A helical minibinder on the surface of a glutaredoxin

The surface covered by this binder belongs to a glutaredoxin from Gammaproteobacteria. It spans loops and helices around the Cys-Pro-Tyr-Cys motif, and combines a tryptophan and other nonpolar side chains with flanking arginines. The binder is a helical protein of 88 residues.

Target sequence: MKVELFTLSWCPYCLRARALLDRYGVEYEDIPLDGDPDRRKAIQARSGRTTLPQLFVDGRHIGDCEEMLALDRSGRLHKILRPE

Starting binder: GVKMKIKELIKKVKKATKNEVENPVALALEVTYYVEGLRKKRIKVSKKDAEELIKAAAEFNRKYFGGYESDVKQLVKFLKEELGEIIQ

Predicted structure:
Amino acid sequence: MKVELFTLSWCPYCLRARALLDRYGVEYEDIPLDGDPDRRKAIQARSGRTTLPQLFVDGRHIGDCEEMLALDRSGRLHKILRPE
Amino acid sequence: GVKMKIKELIKKVKKATKNEVENPVALALEVTYYVEGLRKKRIKVSKKDAEELIKAAAEFNRKYFGGYESDVKQLVKFLKEELGEIIQ
């Protein structure tokens, strides 16, 4: 399972998303996009979003911080983050 | 701890925007943790000071952290939410 969190260096919602993933104990790659407009555009195209953070699992777009928190509250995030 | 008064932080951020600073990420984190600390300790601030800090933080972000208006708007949203809980 490949977990990727695309972030910015000054992004309070990225801090929250990191804390959430840390609580699950999953390994993830934190990928800052500061100063990388080409990669920023690629992530915008893949997610349909202009903001960060954006979480991807096995290349599938999962959501931003608010969506991750909603999935956690509904019990659905743990199913996404548990490998079989 | 929130030892520093909000007006002192506003001046520090404005100075960092006017001048070059060595570690803008450190100041950015300081702003974030300061605002969260005020909220956690229920330390009230004036509406004017909250608005001044938000404006100063937005300008600092534009100088050091990108050029994406969506990122600035997201920071402003966060700061409005946190500071709004503690307006006098």
């Amino acid at each position: 399972m490949k977990v990727e969190l695309f972030t910015l260096s000054w992004c309070p919602y990225c801090l929250r998303a990191r804390a959430l993933l840390d609580r699950y104990g999953v390994e993830y790659e934190d990928i800052p996009l500061d100063g990388d407009p080409d990669r920023r555009k690629a992530i915008q195209a893949r997610s349909g979003r202009t903001t960060l953070p954006q979480l991807f699992v096995d290349g599938r777009h999962i959501g931003d911080c608010e969506e991750m928190l909603a999935l956690d509250r509904s019990g659905r995030l743990h199913k996404i983050l548990r490998p079989e | 701890g929130v030892k520093m008064k909000i007006k002192e932080l506003i001046k520090k951020v404005k100075k960092a925007t006017k001048n070059e600073v060595e570690n803008p990420v450190a100041l950015a984190l300081e702003v974030t943790y300061y605002v969260e600390g005020l909220r956690k300790k229920r330390i009230k601030v004036s509406k004017k000071d909250a608005e001044e800090l938000i404006k100063a933080a937005a300008e600092f972000n534009r100088k050091y952290f990108g050029g994406y208006e969506s990122d600035v708007k997201q920071l402003v949203k966060f700061l409005k939410e946190e500071l709004g809980e503690i307006i006098q």

At the outset, the binder's helices 2, 3 and 4 gather around target Trp10. Helix 4 also runs across target Pro12 and Tyr13 and forms salt bridges with target Arg16 and Arg40. All structures and changes in binding described here come from computation, not experiment. Each mutant carries swaps in the binder and is compared with the template, the best design up to that point.

1. N23D alters a loop residue with no steady target contact, and A28M replaces a helix 2 alanine that lies against target Trp10 and hydrogen-bonds to it through the backbone. The pair is predicted to boost binding greatly and becomes the template. Asp23 stays clear of the target, while Met28 meets Trp10 without the hydrogen bond. Binder Val25 and Leu29 now reach that ring, as Val31 and Ala57 leave it and Thr32 loses its hydrogen bond. The flexible methionine may help reseat the tryptophan, although its effect cannot be separated from that of Asp23.

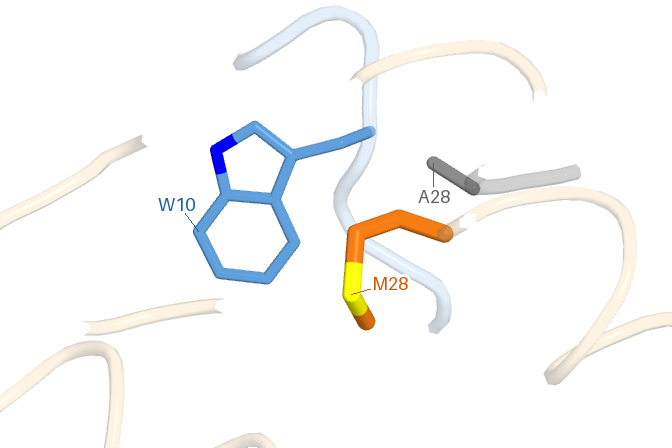
A28M beside target Trp10, with the old side chain in gray, the new one in orange and target residues in blue. Each close-up shows one of several predicted models, with close polar atoms joined by dashes; the description keeps to bonds found in a majority of the models.

2. N61H changes a helix 3 residue touching target Trp10, and Y68G removes a loop tyrosine resting on target Arg40. This mutant is predicted to diminish binding. His61 still meets Trp10, but Gly68 makes no steady contact and binder Val25 slips off the tryptophan. Glycine may both uncover the arginine and loosen the loop.

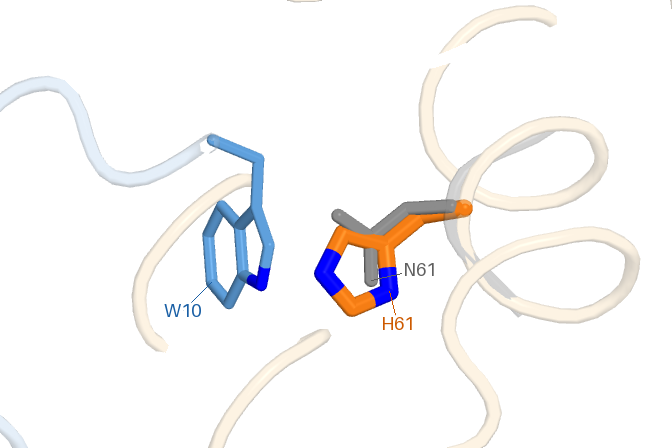
N61H next to target Trp10.

3. L29E and L75V replace a helix 2 leucine touching target Trp10 and Leu15 and a helix 4 leucine touching target Pro12. Predicted binding diminishes. Val75 reaches both Trp10 and Pro12, but Glu29 keeps only Trp10, and binder Tyr33 also loses Leu15. A carboxylate probably suits this nonpolar patch poorly, and a new salt bridge from binder Glu36 to target Arg16 does not rescue the mutant.

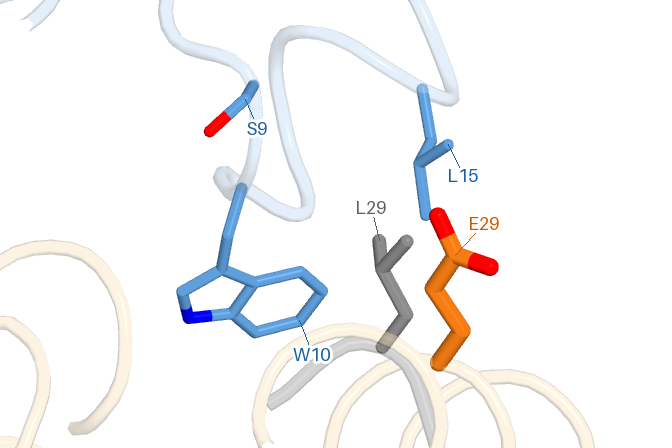
L29E with target Ser9, Trp10 and Leu15.

4. K77R and F78I fall in helix 4, where the lysine pairs with target Glu66 and the phenylalanine spans target Pro12, Tyr13 and Arg16. Together they are predicted to diminish binding sharply. The mutant cannot be placed reliably on the target, so its contacts are unknown. Arginine retains the charge, which casts some suspicion on the loss of the broad aromatic ring.

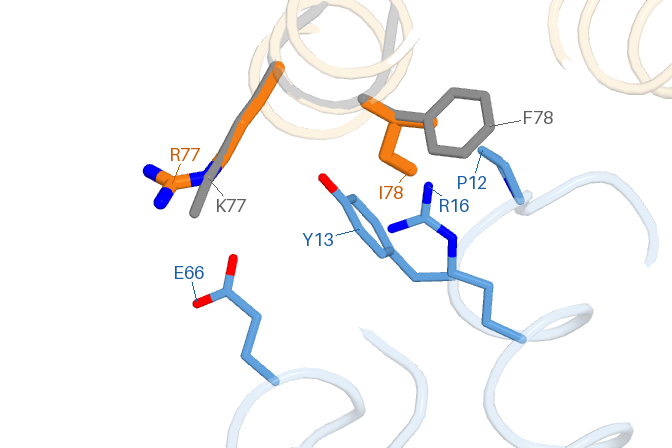
F78I and K77R laid onto the template's pose, with target Pro12, Tyr13, Arg16 and Glu66.

5. Y68L replaces the loop tyrosine on target Arg40, while F78A trims the ring covering target Pro12, Tyr13 and Arg16. A large loss of binding is predicted. Leu68 only grazes Arg40, and Ala78 keeps Pro12 and Tyr13 but falls short of Arg16, which gains a salt bridge to binder Glu81. Aromatic faces pair well with arginine, and this mutant gives up such a face at both positions.

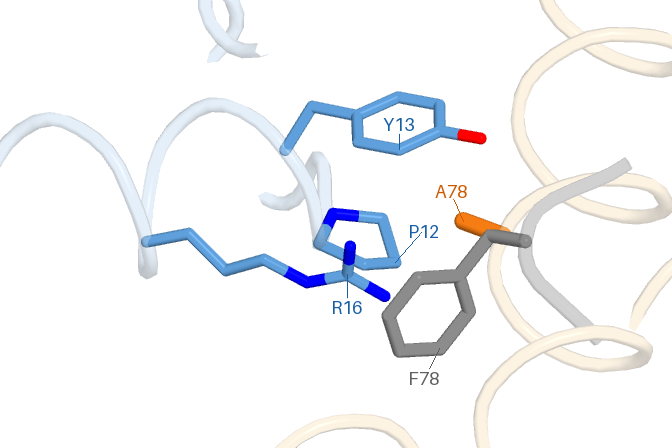
F78A facing target Pro12, Tyr13 and Arg16.

6. D71E lengthens a helix 4 aspartate that touches target Trp10 and forms a salt bridge with target Arg40, and K77F removes the partner of target Glu66. The swaps are predicted to diminish binding severely. No dependable model of the complex emerges. Phenylalanine cannot pair with an acid, and glutamate may overshoot the aspartate's position.

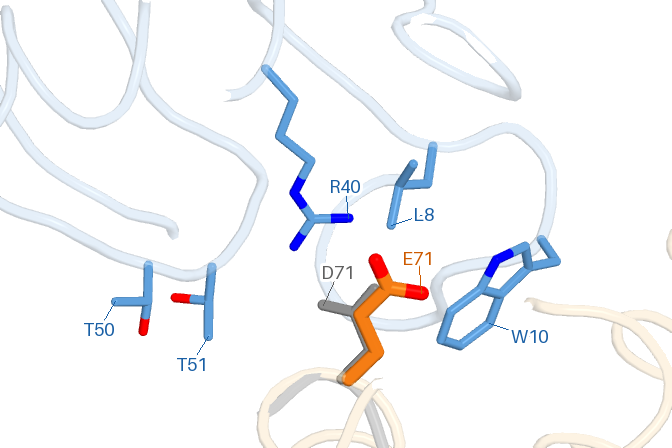
D71E superimposed on the template's pose, among target Leu8, Trp10, Arg40, Thr50 and Thr51.

7. E36A shortens a helix 2 residue with no steady target contact, while D71E again alters the aspartate beside target Trp10 and Arg40. Binding is predicted to diminish greatly, and the binding geometry is again unresolved. Since D71E is shared with mutant 6, side-chain length may matter here as well as charge, though the swap is never tested alone.

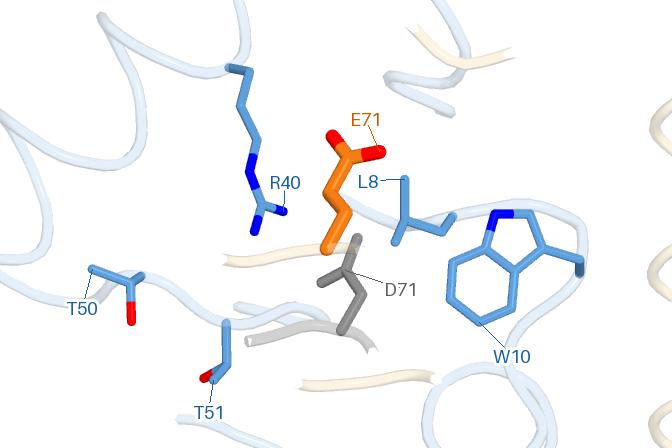
D71E with target Leu8, Trp10, Arg40, Thr50 and Thr51.

8. V25T adds a hydroxyl to a helix 2 position touching target Ser9 and Trp10. S70D changes a helix 4 serine that merely brushes target Arg40, Thr50 and Thr51. This combination is predicted to boost binding and becomes the template. Thr25, shaped much like valine, keeps the same partners, while Asp70 settles against Thr50 and hydrogen-bonds to it. That bond is a plausible source of the gain, but either swap may contribute.

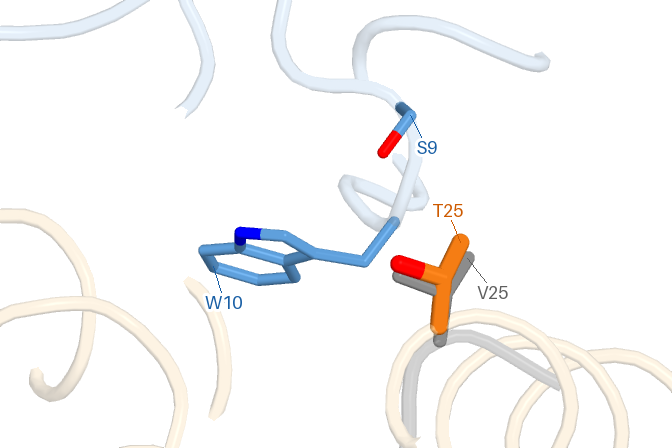
V25T beside target Ser9 and Trp10.

9. D70N neutralizes the aspartate bonded to target Thr50, and L75F enlarges the leucine now lying against target Trp10 and Pro12. The prediction is diminished binding. Asn70 keeps the hydrogen bond but sits less snugly on Thr50, and Phe75 retains the leucine's partners. The charge may matter, or the ring may crowd its site.

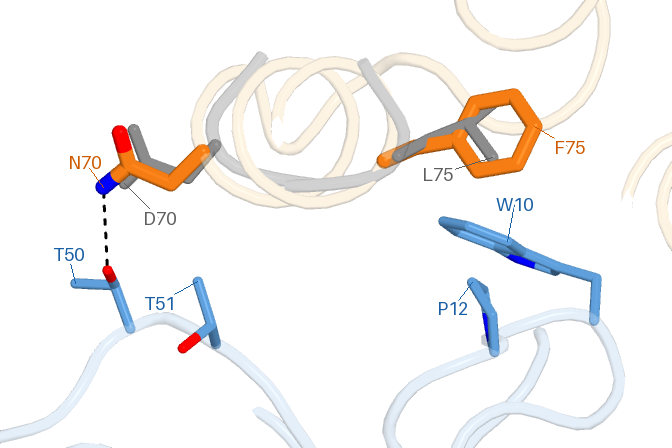
L75F and D70N with target Trp10, Pro12, Thr50 and Thr51.

10. F65H changes a loop phenylalanine touching target Trp10, and D70S restores serine in place of the aspartate bonded to target Thr50. These swaps are predicted to diminish binding. Ser70 loses the hydrogen bond and only skims the surface. His65 still meets Trp10, but its smaller, more polar ring may be a poorer partner.

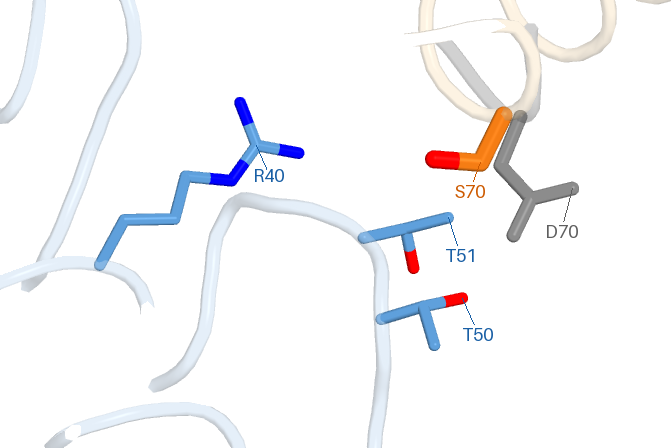
D70S near target Arg40, Thr50 and Thr51.

11. L75W and K77Y put large aromatics in place of the leucine on target Trp10 and Pro12 and the lysine paired with target Glu66. Predicted binding diminishes steeply. Trp75 finds no new partners, and Tyr77 trades the salt bridge for a glancing touch on target Tyr13, which loses its hydrogen bond to binder Glu81. Lost polar pairing and excess bulk may both count.

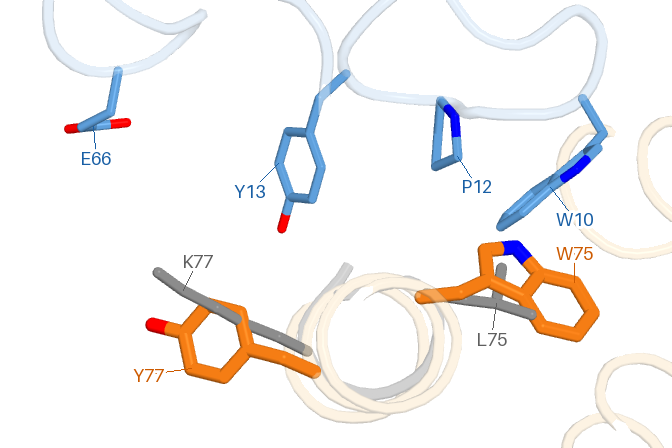
L75W and K77Y with target Trp10, Pro12, Tyr13 and Glu66.

12. F65W enlarges the loop ring against target Trp10, and E82S shortens the helix 4 glutamate paired with target Arg16. The mutant is predicted to diminish binding greatly. Trp65 maintains its contact, but Ser82 hardly reaches Arg16. The missing salt bridge is the visible cost, although the larger ring could also fit badly.

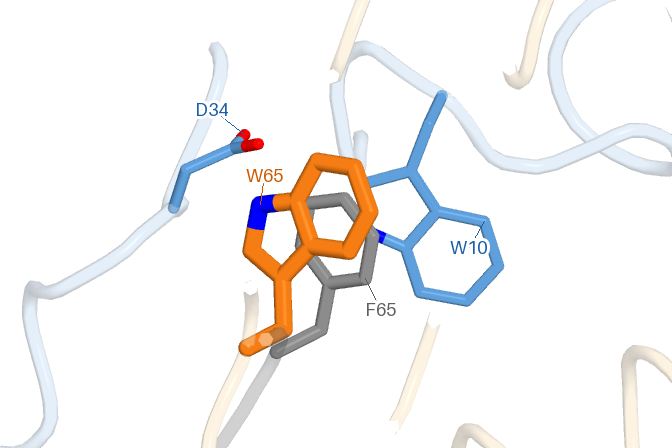
F65W with target Trp10 and Asp34.

13. D71M replaces the aspartate beside target Trp10 and Arg40, and K77Y replaces the lysine that pairs with target Glu66. A sharp drop in binding is predicted. Met71 spreads across target Leu8, Trp10, Cys11, Thr51 and Leu52, while Tyr77 just brushes target Tyr13. Both salt bridges vanish, and the wider nonpolar contact apparently cannot make up for them.

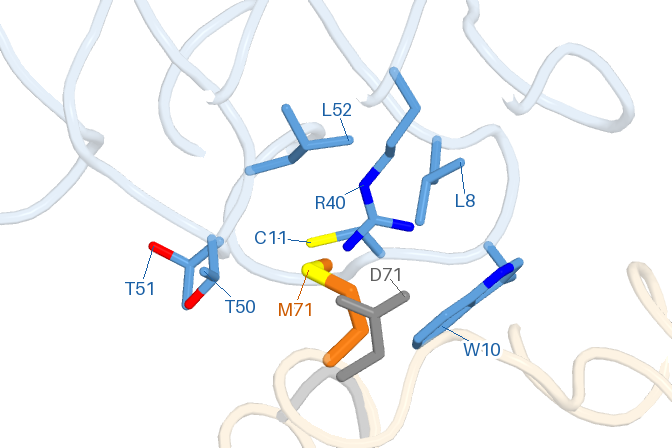
D71M among target Leu8, Trp10, Cys11, Arg40, Thr50, Thr51 and Leu52.

14. D70W replaces the aspartate bonded to target Thr50, and F78I the ring over target Pro12, Tyr13 and Arg16. Binding is predicted to diminish by a wide margin. Trp70 lies against target Arg40, Gln44 and Thr50 without the hydrogen bond, and Ile78 misses Arg16. Binder Thr25 and Asp71 also lose target Trp10, suggesting that the altered shapes disturb the wider fit.

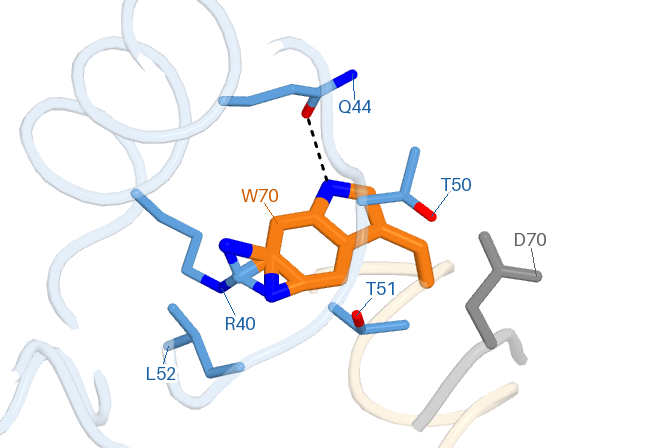
D70W with target Arg40, Gln44, Thr50, Thr51 and Leu52.

15. Y33K changes a helix 2 tyrosine touching target Leu15, and F65L changes the loop phenylalanine on target Trp10. The pair is predicted to diminish binding strongly. Lys33 has no steady contact, whereas Leu65 still meets Trp10. Uncovering Leu15 and removing an aromatic neighbor of the tryptophan may each carry a cost.

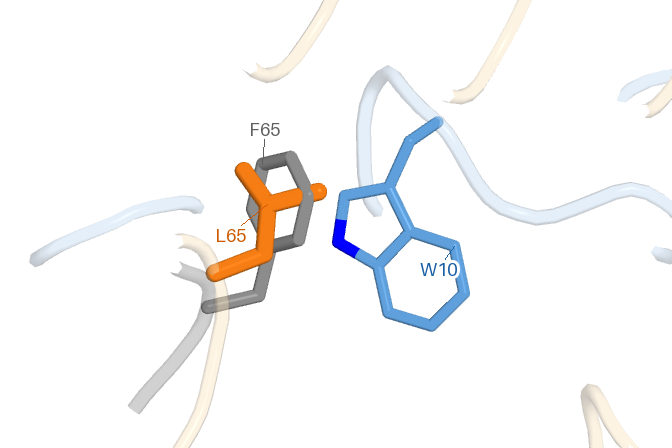
F65L against target Trp10.

16. Y33N now accompanies F65L, replacing the same rings on target Leu15 and Trp10. Predicted binding diminishes, though less than in mutant 15. Asn33 grazes Leu15, Leu65 stays on Trp10, and binder Leu75 loses target Pro12. Only position 33 distinguishes the two mutants, so asparagine appears better tolerated than lysine, perhaps because it brings no positive charge toward the target's nearby arginines.

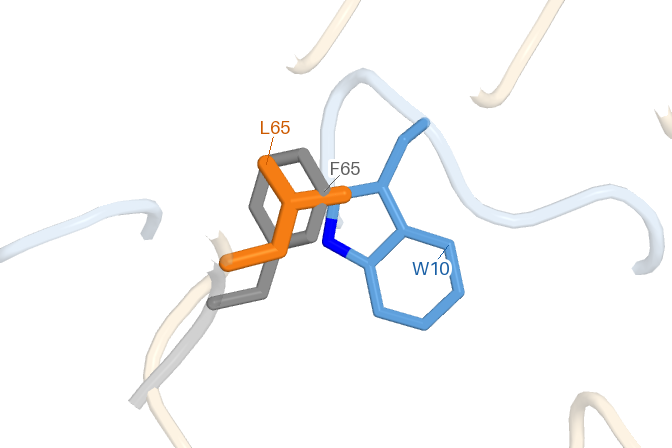
F65L and its neighbor, target Trp10.

17. T25Q lengthens the threonine on target Ser9 and Trp10. Q74V replaces a helix 4 glutamine that touches target Tyr13 and Thr51 and hydrogen-bonds to the backbone of target Leu52. A major loss of binding is predicted, and the mutant's placement is too uncertain to give contacts. Valine's side chain cannot make that hydrogen bond, and glutamine may be too long for position 25.

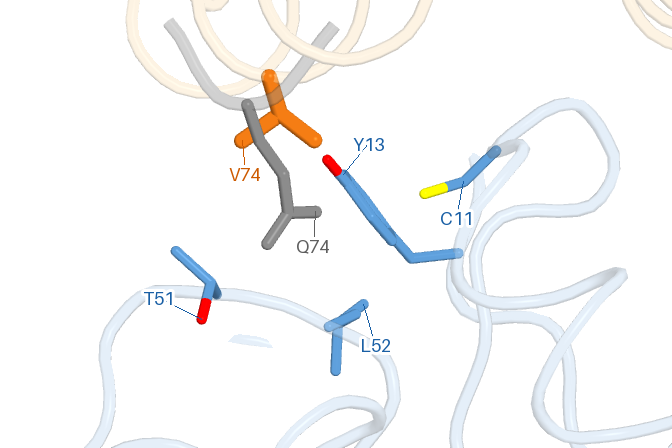
Q74V with target Cys11, Tyr13, Thr51 and Leu52.

18. Y33N and F65V replace the tyrosine on target Leu15 and the phenylalanine on target Trp10. They are predicted to diminish binding greatly. Val65 still touches Trp10, but Asn33 makes no steady contact, binder Leu75 leaves target Pro12, and binder Lys77 parts from target Glu66. This differs from mutant 16 only in having valine for leucine, suggesting that the shorter side chain fills the space beside Trp10 less well.

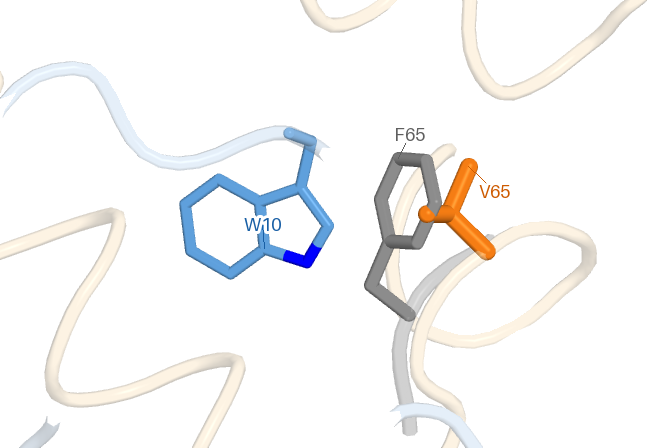
F65V beside target Trp10.

19. L29F enlarges the leucine on target Trp10 and Leu15. E81W replaces a helix 4 glutamate that hydrogen-bonds to target Tyr13 but lies near the like charge of target Glu66. Binding is predicted to diminish drastically. With no trustworthy arrangement of the complex, the cause stays open, though the added bulk or the loss of the glutamate may outweigh any relief from repulsion.

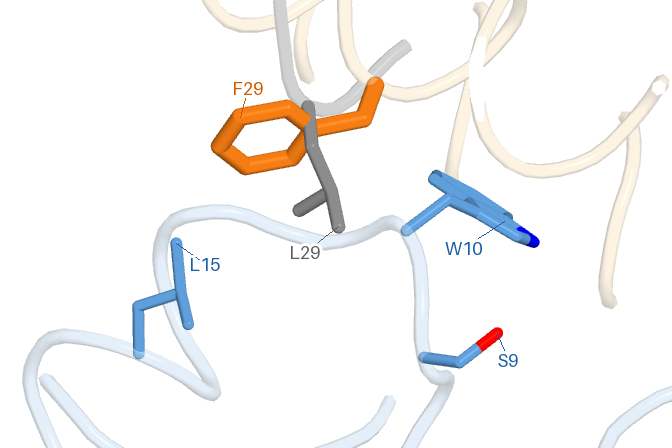
L29F with target Ser9, Trp10 and Leu15.

The best design overall is mutant 8, which carries N23D, V25T, A28M and S70D. It is predicted to bind far better than the starting binder, and its interface is modelled with confidence.

Final binder: GVKMKIKELIKKVKKATKNEVEDPTALMLEVTYYVEGLRKKRIKVSKKDAEELIKAAAEFNRKYFGGYEDDVKQLVKFLKEELGEIIQ

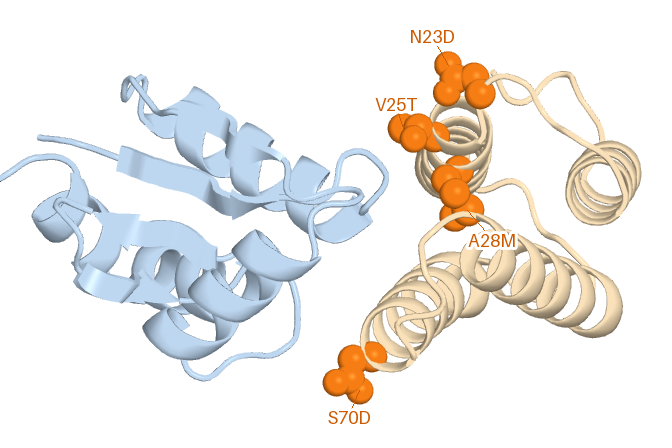
The whole final complex, with the target in pale blue, the binder in pale orange and side chains that differ from the start as orange spheres.

Because the swaps come in pairs, preferences at single positions remain largely inferences. The predictions favor a close, mostly nonpolar enclosure of target Trp10, built from binder Thr25, Met28, Leu29, Asn61, Phe65 and Leu75. Medium-sized aliphatic side chains suit positions 28, 29 and 75, and phenylalanine suits 65. They also favor aromatic rings at binder position 78, over target Pro12, Tyr13 and Arg16, at 68, against target Arg40, and at 33, against target Leu15.

Around this core, the favored design matches the target's polar groups. Binder Asp71, Lys77 and Glu82 pair with target Arg40, Glu66 and Arg16, respectively, while binder Asp70, Gln74 and Glu81 hydrogen-bond to target Thr50, the Leu52 backbone and Tyr13. The predictions argue against exchanging these partners for hydrophobic bulk, lengthening Asp71, shrinking the aromatic rings, enlarging the leucines, or placing a charge at binder position 29 or 33.